# Shaping a minibinder for a nucleotidyltransferase domain

The target is a polymerase beta nucleotidyltransferase domain-containing protein from the Parcubacteria group: MIEEQYLTKLKSLIEQKIGKEPVKIFIYGSSLERDNFRDIDLGIEGQLSARQISELREYFEESTFPYQIDIIDFNQVSPDFKKEVLNSKMLWIKN

The starting design is a 63-residue minibinder: MDRRELRYLRFIRKILERYGPPPGFEPPPVEDIDDPEELERRLEELERKLQALYEYAYRKRRQ

Folding the sequences together gives this model.
């Protein structure tokens, strides 16, 4: 599972970049379920444009954060996928 | 090539290398696009392909 120090840093980076946007952000997937995860899956719910999503991806890729951040726009995922994730372990990091 | 296009292609490649292609998956062609409106349409297409491929990968990881 993701260690507390990285969770705190991730929350800080998100607040710096998009803290004023009216969006909800959560972690799901293997970073909450396993110790040997490679990526952090970051779900975004709310109104961000495709350009804003791309800029956020670039922001994390240019950061020194030690994990790959997979940013997923939950306005564009299939309804079945969204339901599946919402019924799994989740950690809300921005409300 | 545009930095955003490269990110999509790199992410698609990562999924294909880890999990293999889903049945019938056709890799997007590599294109050099100068027209800004055409580039935005291309990026929208890549986003749709990525979302579908990511959902496939997510389910593969949980099997």
């Amino acid at each position: 599972m993701i260690e507390e120090q990285y969770l705190t840093k991730l929350k800080s980076l998100i607040e710096q970049k998009i803290g004023k946007e009216p969006v909800k952000i959560f972690i799901y997937g293997s970073s909450l379920e396993r110790d040997n995860f490679r990526d952090i899956d970051l779900g975004i719910e709310g109104q961000l444009s495709a350009r804003q999503i791309s800029e956020l991806r670039e922001y994390f890729e240019e950061s020194t954060f030690p994990y790959q951040i997979d940013i997923i726009d939950f306005n564009q995922v299939s309804p079945d996928f969204k339901k599946e994730v919402l019924n799994s372990k989740m950690l809300w990091i921005k409300n | 090539m545009d930095r955003r296009e490269l990110r999509y292609l790199r992410f698609i490649r990562k999924i294909l290398e880890r999990y293999g292609p889903p049945p019938g998956f056709e890799p997007p062609p590599v294109e050099d696009i100068d027209d800004p409106e055409e580039l935005e349409r291309r990026l929208e297409e890549l986003e749709r392909k990525l979302q579908a491929l990511y959902e496939y990968a997510y389910r593969k990881r949980r099997q």

The target's site includes a charged helix carrying Arg57, Glu58 and Glu61, a strand from Gln68 to Asp73, a patch around Tyr28 and Phe81, and the acidic Asp39 and Asp41. The binder meets it with two helices. All structures and binding changes here are computational predictions, not observations. Each step mutates the working design, the best so far.

## The charged helix and its surroundings

Step 1 combines Phe11Leu, Glu47Asp and Gln51Pro. The binder's Phe11 has no steady contact, Glu47 pairs with target Arg57, and Gln51 rests on target Ile72. The set is predicted to be tolerated, with no gain, and is not kept. Leu11 only grazes the target, Asp47 retains the salt bridge, and Pro51 moves to target Gln76 and Val77.

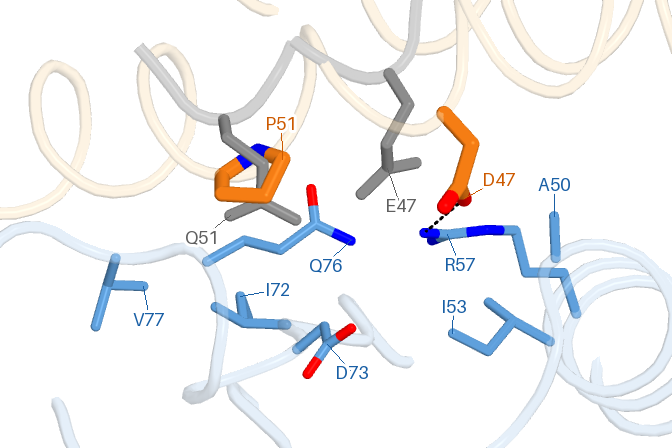
Gln51Pro and Glu47Asp near target Arg57, Ile72 and Gln76, with old side chains gray, new ones orange and target residues blue. The close-ups each come from a single predicted structure, whose polar contacts are dashed; the text follows the consensus of the predictions, so the two can differ.

Step 2 makes Phe11Trp alone, replacing the same unengaged ring. The result is expected to be a stronger binder and becomes the working design. Trp11 lies against target Arg57, Asp70 and Ile72, probably because the larger indole spans a gap that phenylalanine leaves open.

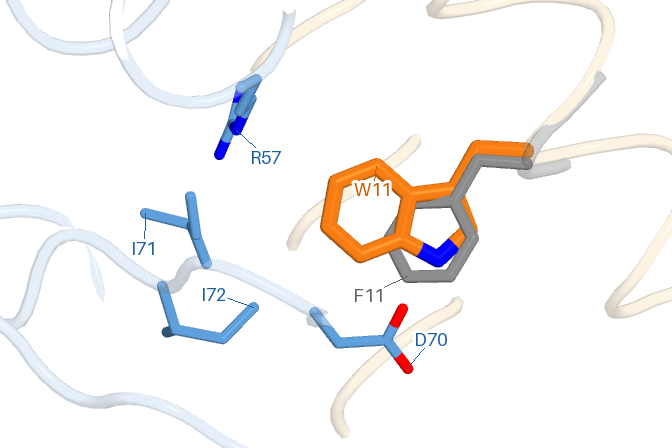
Phe11Trp beside target Arg57, Asp70 and Ile72.

Step 3 brings Tyr8Leu, Arg61Tyr and Arg62Glu. Tyr8 brushes target Arg57, while the binder's Arg61 and Arg62 pair with target Asp41 and Glu33, respectively. This is computed to be highly unfavorable. Both salt bridges vanish, and Glu62 sits near target Asp39 and Asp41. Repulsion among the acids is plausible, though no mutation is isolated.

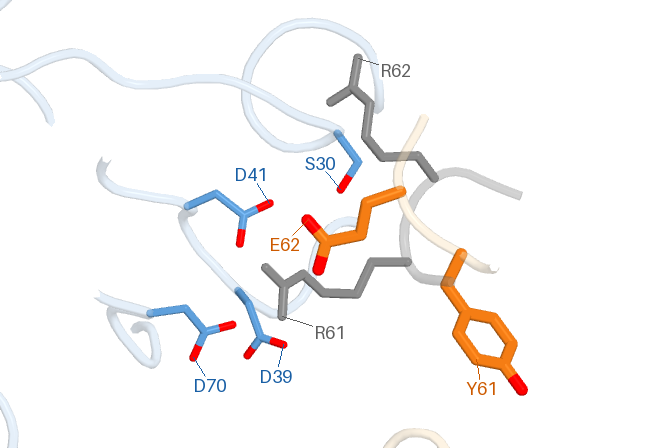
Arg62Glu and Arg61Tyr near target Asp39 and Asp41, with the old binder laid onto the new pose.

Step 4 tries Tyr8Lys, Gln51Glu and Arg62Lys. The old residues respectively skim target Arg57, lie on Gln76 and Val77, and pair with Glu33. A much weaker binder is expected. Lys62 keeps its pairing and Glu51 gains one with target Arg57, but the binder shifts, and its Arg3, Arg4 and Arg7 lose contacts with the charged helix. A new salt bridge is no guarantee of improvement.

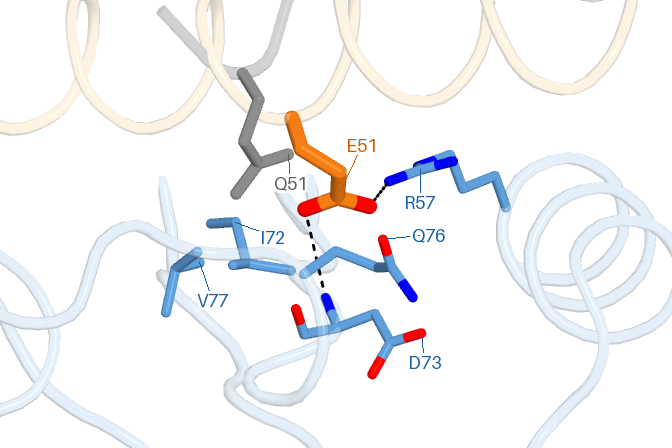
Gln51Glu among target Arg57, Ile72 and Asp73.

Step 5, Arg3Leu, replaces a salt-bridge partner of target Glu58. It is predicted to be damaging. Leu3 finds no lasting contact and the binder repositions, so the lost charge pair may be going uncompensated.

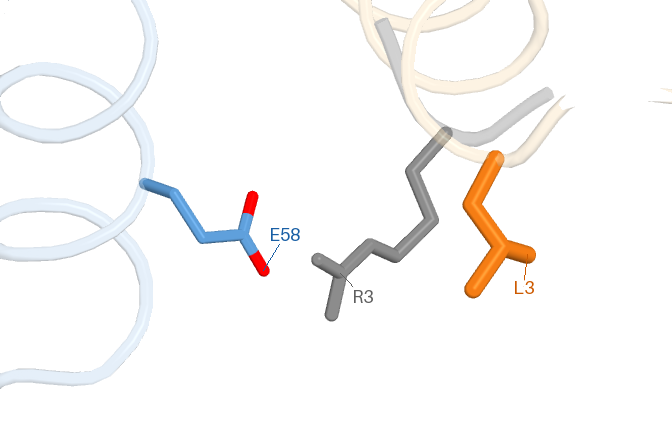
Arg3Leu opposite target Glu58.

## Around the aromatic patch

Step 6 is Tyr58Ile, where the binder's ring lies against target Tyr28, Phe81, Glu84 and Val85. The mutation is predicted to be severely damaging. The binder shifts, and Ile58 keeps target Tyr28 and Phe81 but trades Glu84 and Val85 for Asp41 and Ile72. A short, branched side chain probably cannot replace the broad aromatic face.

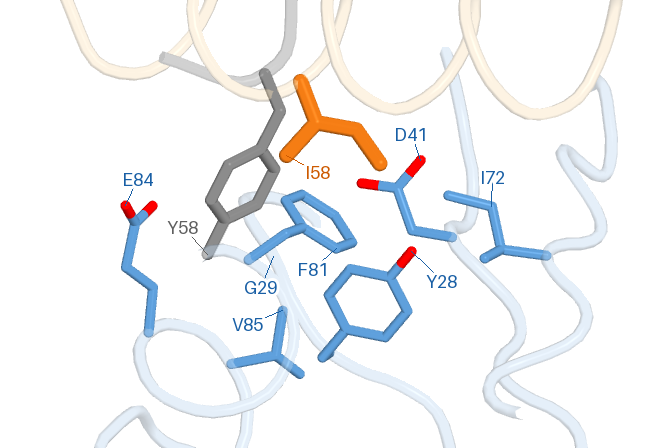
Tyr58Ile amid target Tyr28, Phe81, Glu84 and Val85.

In step 7, Glu55Val replaces a binder residue that hydrogen-bonds to target Ser78 and leans on Phe81. This is computed to be favorable and is carried forward. Val55 keeps only Phe81, which may prefer a nonpolar neighbor to a carboxylate that must shed water. The binder also resettles, with Trp11 hydrogen-bonding to target Glu61. Its Arg3 leaves target Glu58, so that pair is dispensable in this pose.

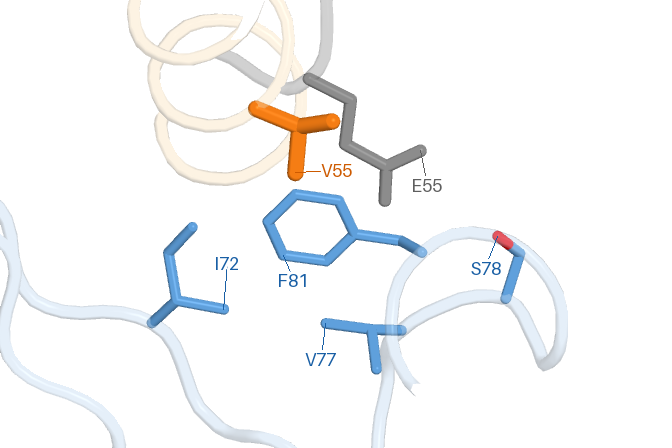
Glu55Val beside target Ser78 and Phe81.

## The acidic edge and the flanking helices

Step 8 makes Arg18His. The binder's arginine pairs with target Asp39, although it also presses against the like-charged Arg38. The variant is expected to be a weaker binder. His18 hydrogen-bonds to target Arg38 but loses Asp39, suggesting that the salt bridge outweighs the nearby repulsion.

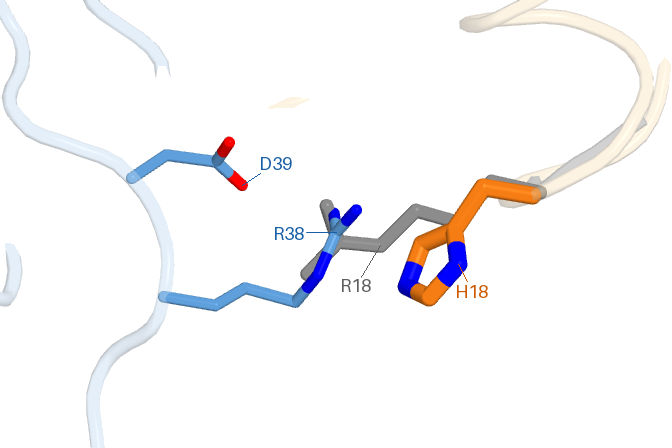
Arg18His next to target Arg38 and Asp39.

Step 9 combines Trp11Phe, Val30Glu and Val55Glu. Trp11 contacts target Arg57 and Glu61, Val30 has no steady partner, and Val55 touches target Phe81. The combination is computed to be strongly unfavorable. Phe11 stays on the helix but cannot donate the hydrogen bond, while Glu55 returns to target Ser78. Undoing both earlier gains likely explains the drop.

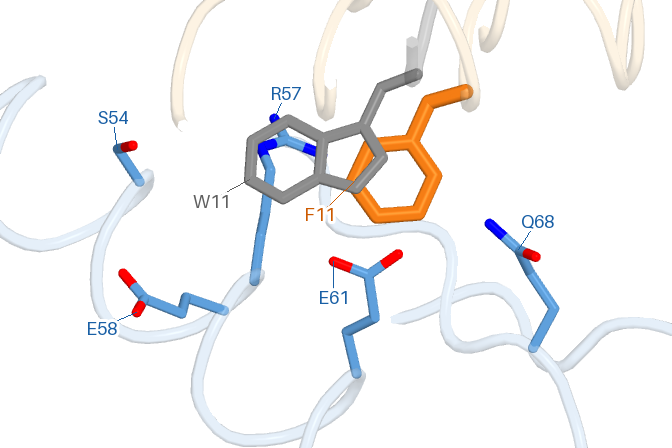
Trp11Phe against target Arg57 and Glu61.

Step 10 introduces Tyr8Leu, Tyr54Asn and Arg59Ile. These binder residues respectively touch target Ser54, cover Asp70 and Ile72, and pair with Glu84. Heavy damage to binding is predicted. Asn54 adds a hydrogen bond to the backbone of target Ile71, but Leu8 makes only glancing contact and Ile59 disengages. Lost packing and the lost salt bridge may both contribute.

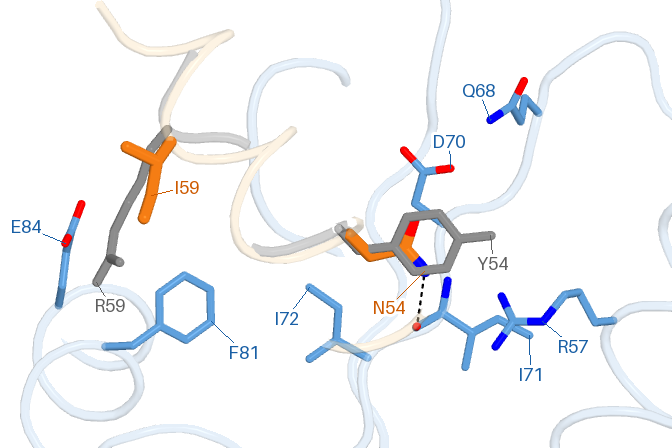
Tyr54Asn and Arg59Ile near target Asp70, Ile71, Ile72 and Glu84.

Step 11 groups Val30Glu, Arg42Glu and Val55Glu. Only Val55 has a steady contact, with target Phe81. The group is computed to be unfavorable. Glu30 and Glu42 stay unengaged, while Glu55 regains target Ser78. This fits step 7's preference for valine, although the other added acids could matter.

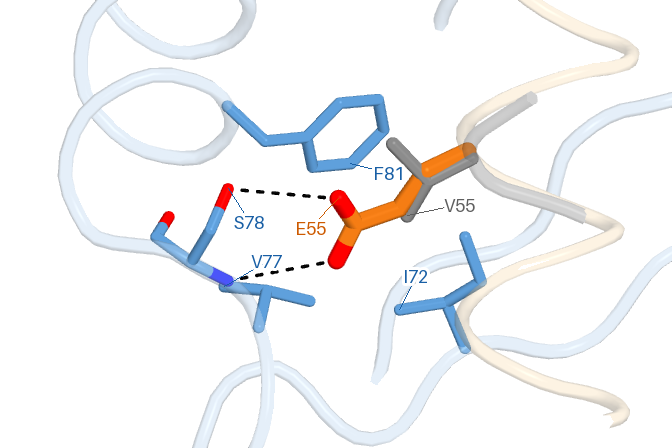
Val55Glu beside target Ser78 and Phe81.

## Along the strand and the neighboring loops

Step 12, Tyr54Met, replaces the binder's ring over target Asp70 and Ile72. It is predicted to be tolerated, leaving the working design as it is. Met54 holds both contacts and reaches target Arg57, so a flexible nonpolar chain seems an adequate substitute.

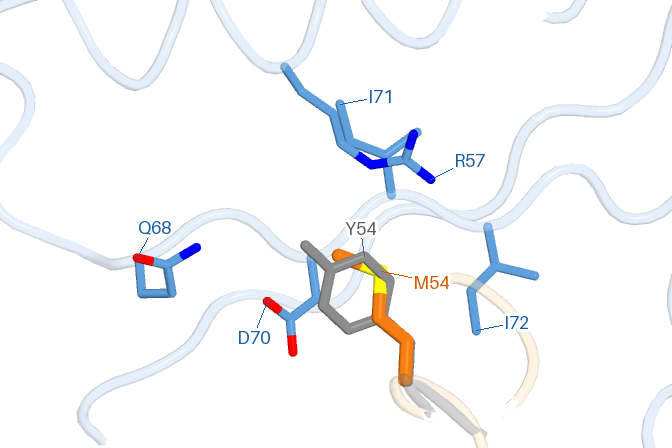
Tyr54Met over target Arg57, Asp70 and Ile72.

Step 13 makes Arg62Met, at the binder's salt bridge to target Glu33. The computed effect is neutral, and the mutation is not adopted. Met62 settles against target Gly29 and Ser30, where packing apparently offsets the lost charge pair.

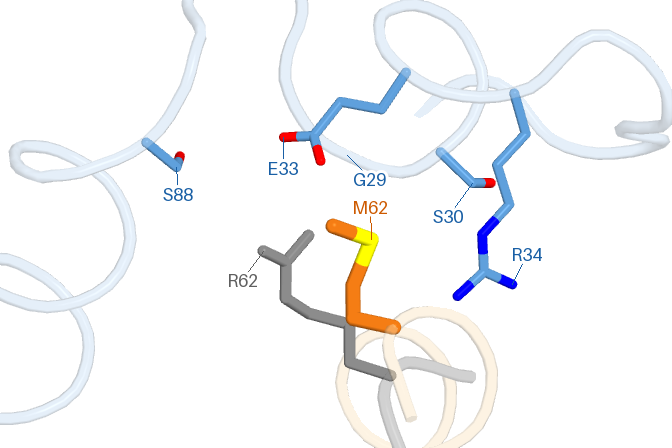
Arg62Met near target Gly29, Ser30 and Glu33.

Step 14 combines Glu47Trp, Tyr54Lys and Tyr58Val. The binder's Glu47 touches target Ala50 and pairs with Arg57, Tyr54 covers target Asp70 and Ile72, and Tyr58 meets target Tyr28, Gly29 and Phe81. The variant is expected to be a far weaker binder. Trp47 and Lys54 find hydrogen bonds to the strand, but the Arg57 pairing goes and Val58 loses target Gly29. Shrinking position 58 is a suspect, given step 6, but is not isolated here.

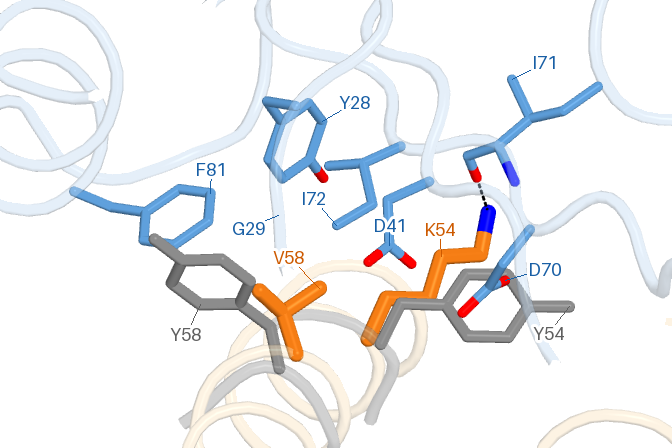
Tyr58Val and Tyr54Lys near target Tyr28, Ile71, Ile72 and Phe81.

Step 15 joins Gln51Tyr, Tyr54Met and Arg62Met. Gln51 lies on target Ile72 and Asp73, hydrogen-bonding to the latter's backbone, while Tyr54 covers target Asp70 and Ile72 and Arg62 pairs with target Glu33. The trio is predicted to be advantageous and enters the working design. Tyr51 keeps the backbone bond, adds one to target Arg57, and packs against Ile72 and Gln76. Met54 extends to target Ile71, and Met62 meets target Gly29 and Ser30. Each methionine was neutral alone, which points toward the tyrosine, though the three may cooperate.

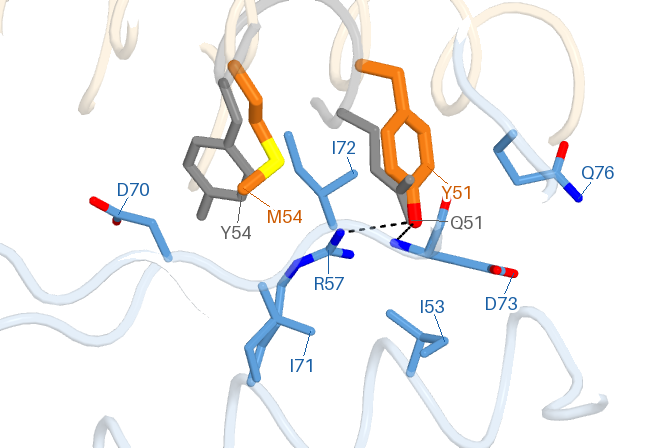
Gln51Tyr and Tyr54Met beside target Arg57, Ile71, Ile72 and Gln76.

## The periphery

Step 16, Leu6Glu, alters a binder position without a steady contact. Predicted binding is essentially unchanged, and the mutation is not kept. Glu6 is equally unengaged, which probably explains the indifference.

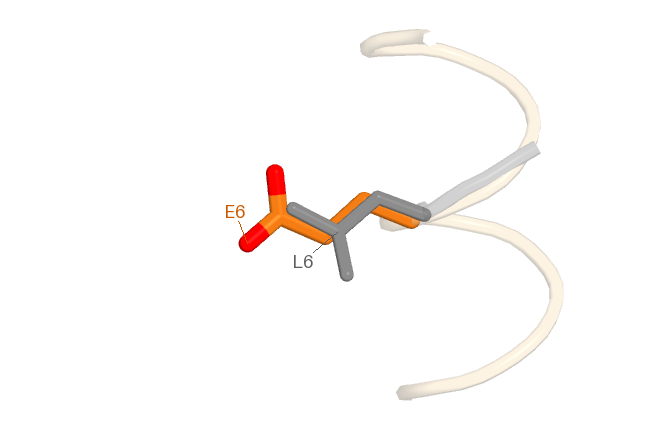
Leu6Glu, with no target residue close enough to be drawn.

Step 17 makes Asp2Ser, Val30Glu and Glu47Asp. The first two positions lack steady partners, and Glu47 just brushes target Ala50 and Gln76. These mutations are predicted to be tolerated without benefit and are left out. Ser2 and Glu30 remain unengaged and Asp47 skims target Arg57, so little appears to depend on them.

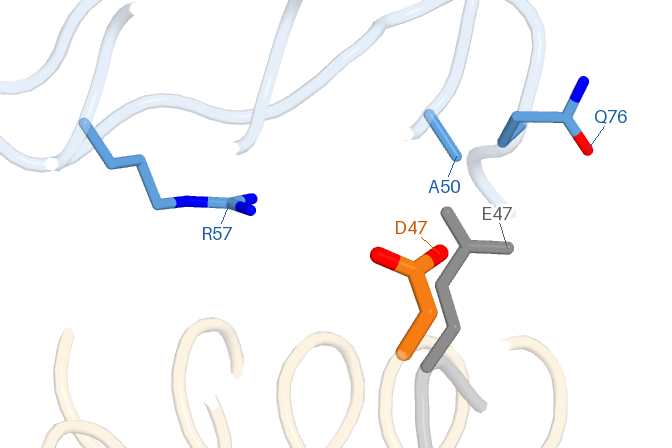
Glu47Asp near target Ala50, Arg57 and Gln76.

## The whole interface

The best design comes from step 15 and carries Phe11Trp, Gln51Tyr, Tyr54Met, Glu55Val and Arg62Met. Its interface is predicted with confidence, and it is expected to be a much stronger binder than the starting design.

Its sequence is: MDRRELRYLRWIRKILERYGPPPGFEPPPVEDIDDPEELERRLEELERKLYALMVYAYRKRMQ

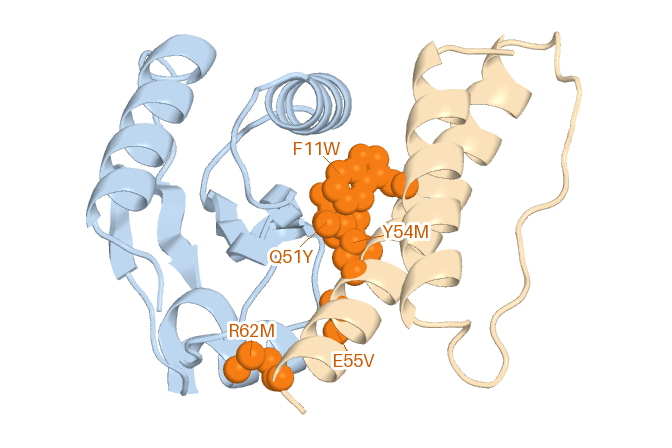
The final complex, with the target pale blue, the binder pale orange, and side chains that differ from the start as orange spheres.

The predictions favor a binder built around large rings: tryptophan at 11 for target Arg57 and Glu61, tyrosine at 58 for target Tyr28 and Phe81, and probably tyrosine at 51 for the strand. Between them, position 55 prefers nonpolar valine to glutamate beside target Phe81, and position 54 accepts tyrosine or methionine over target Ile72. Position 62 accepts arginine or methionine.

Positive side chains surround this packing. The binder's Arg18 is favored opposite target Asp39. Arg59 pairs with target Glu84 and Arg61 with target Asp39, Asp41 and Asp70, though neither was mutated alone. The binder's Arg7, Arg10 and Lys14 meet the acids of the charged helix.

The predictions argue against shrinking the rings at 11 and 58, removing the charge at 18, or restoring glutamate at 55. More tentatively, they discourage an acid at 62, near the target's aspartates, and replacing the binder's Tyr8, which was changed only in combinations that fared badly.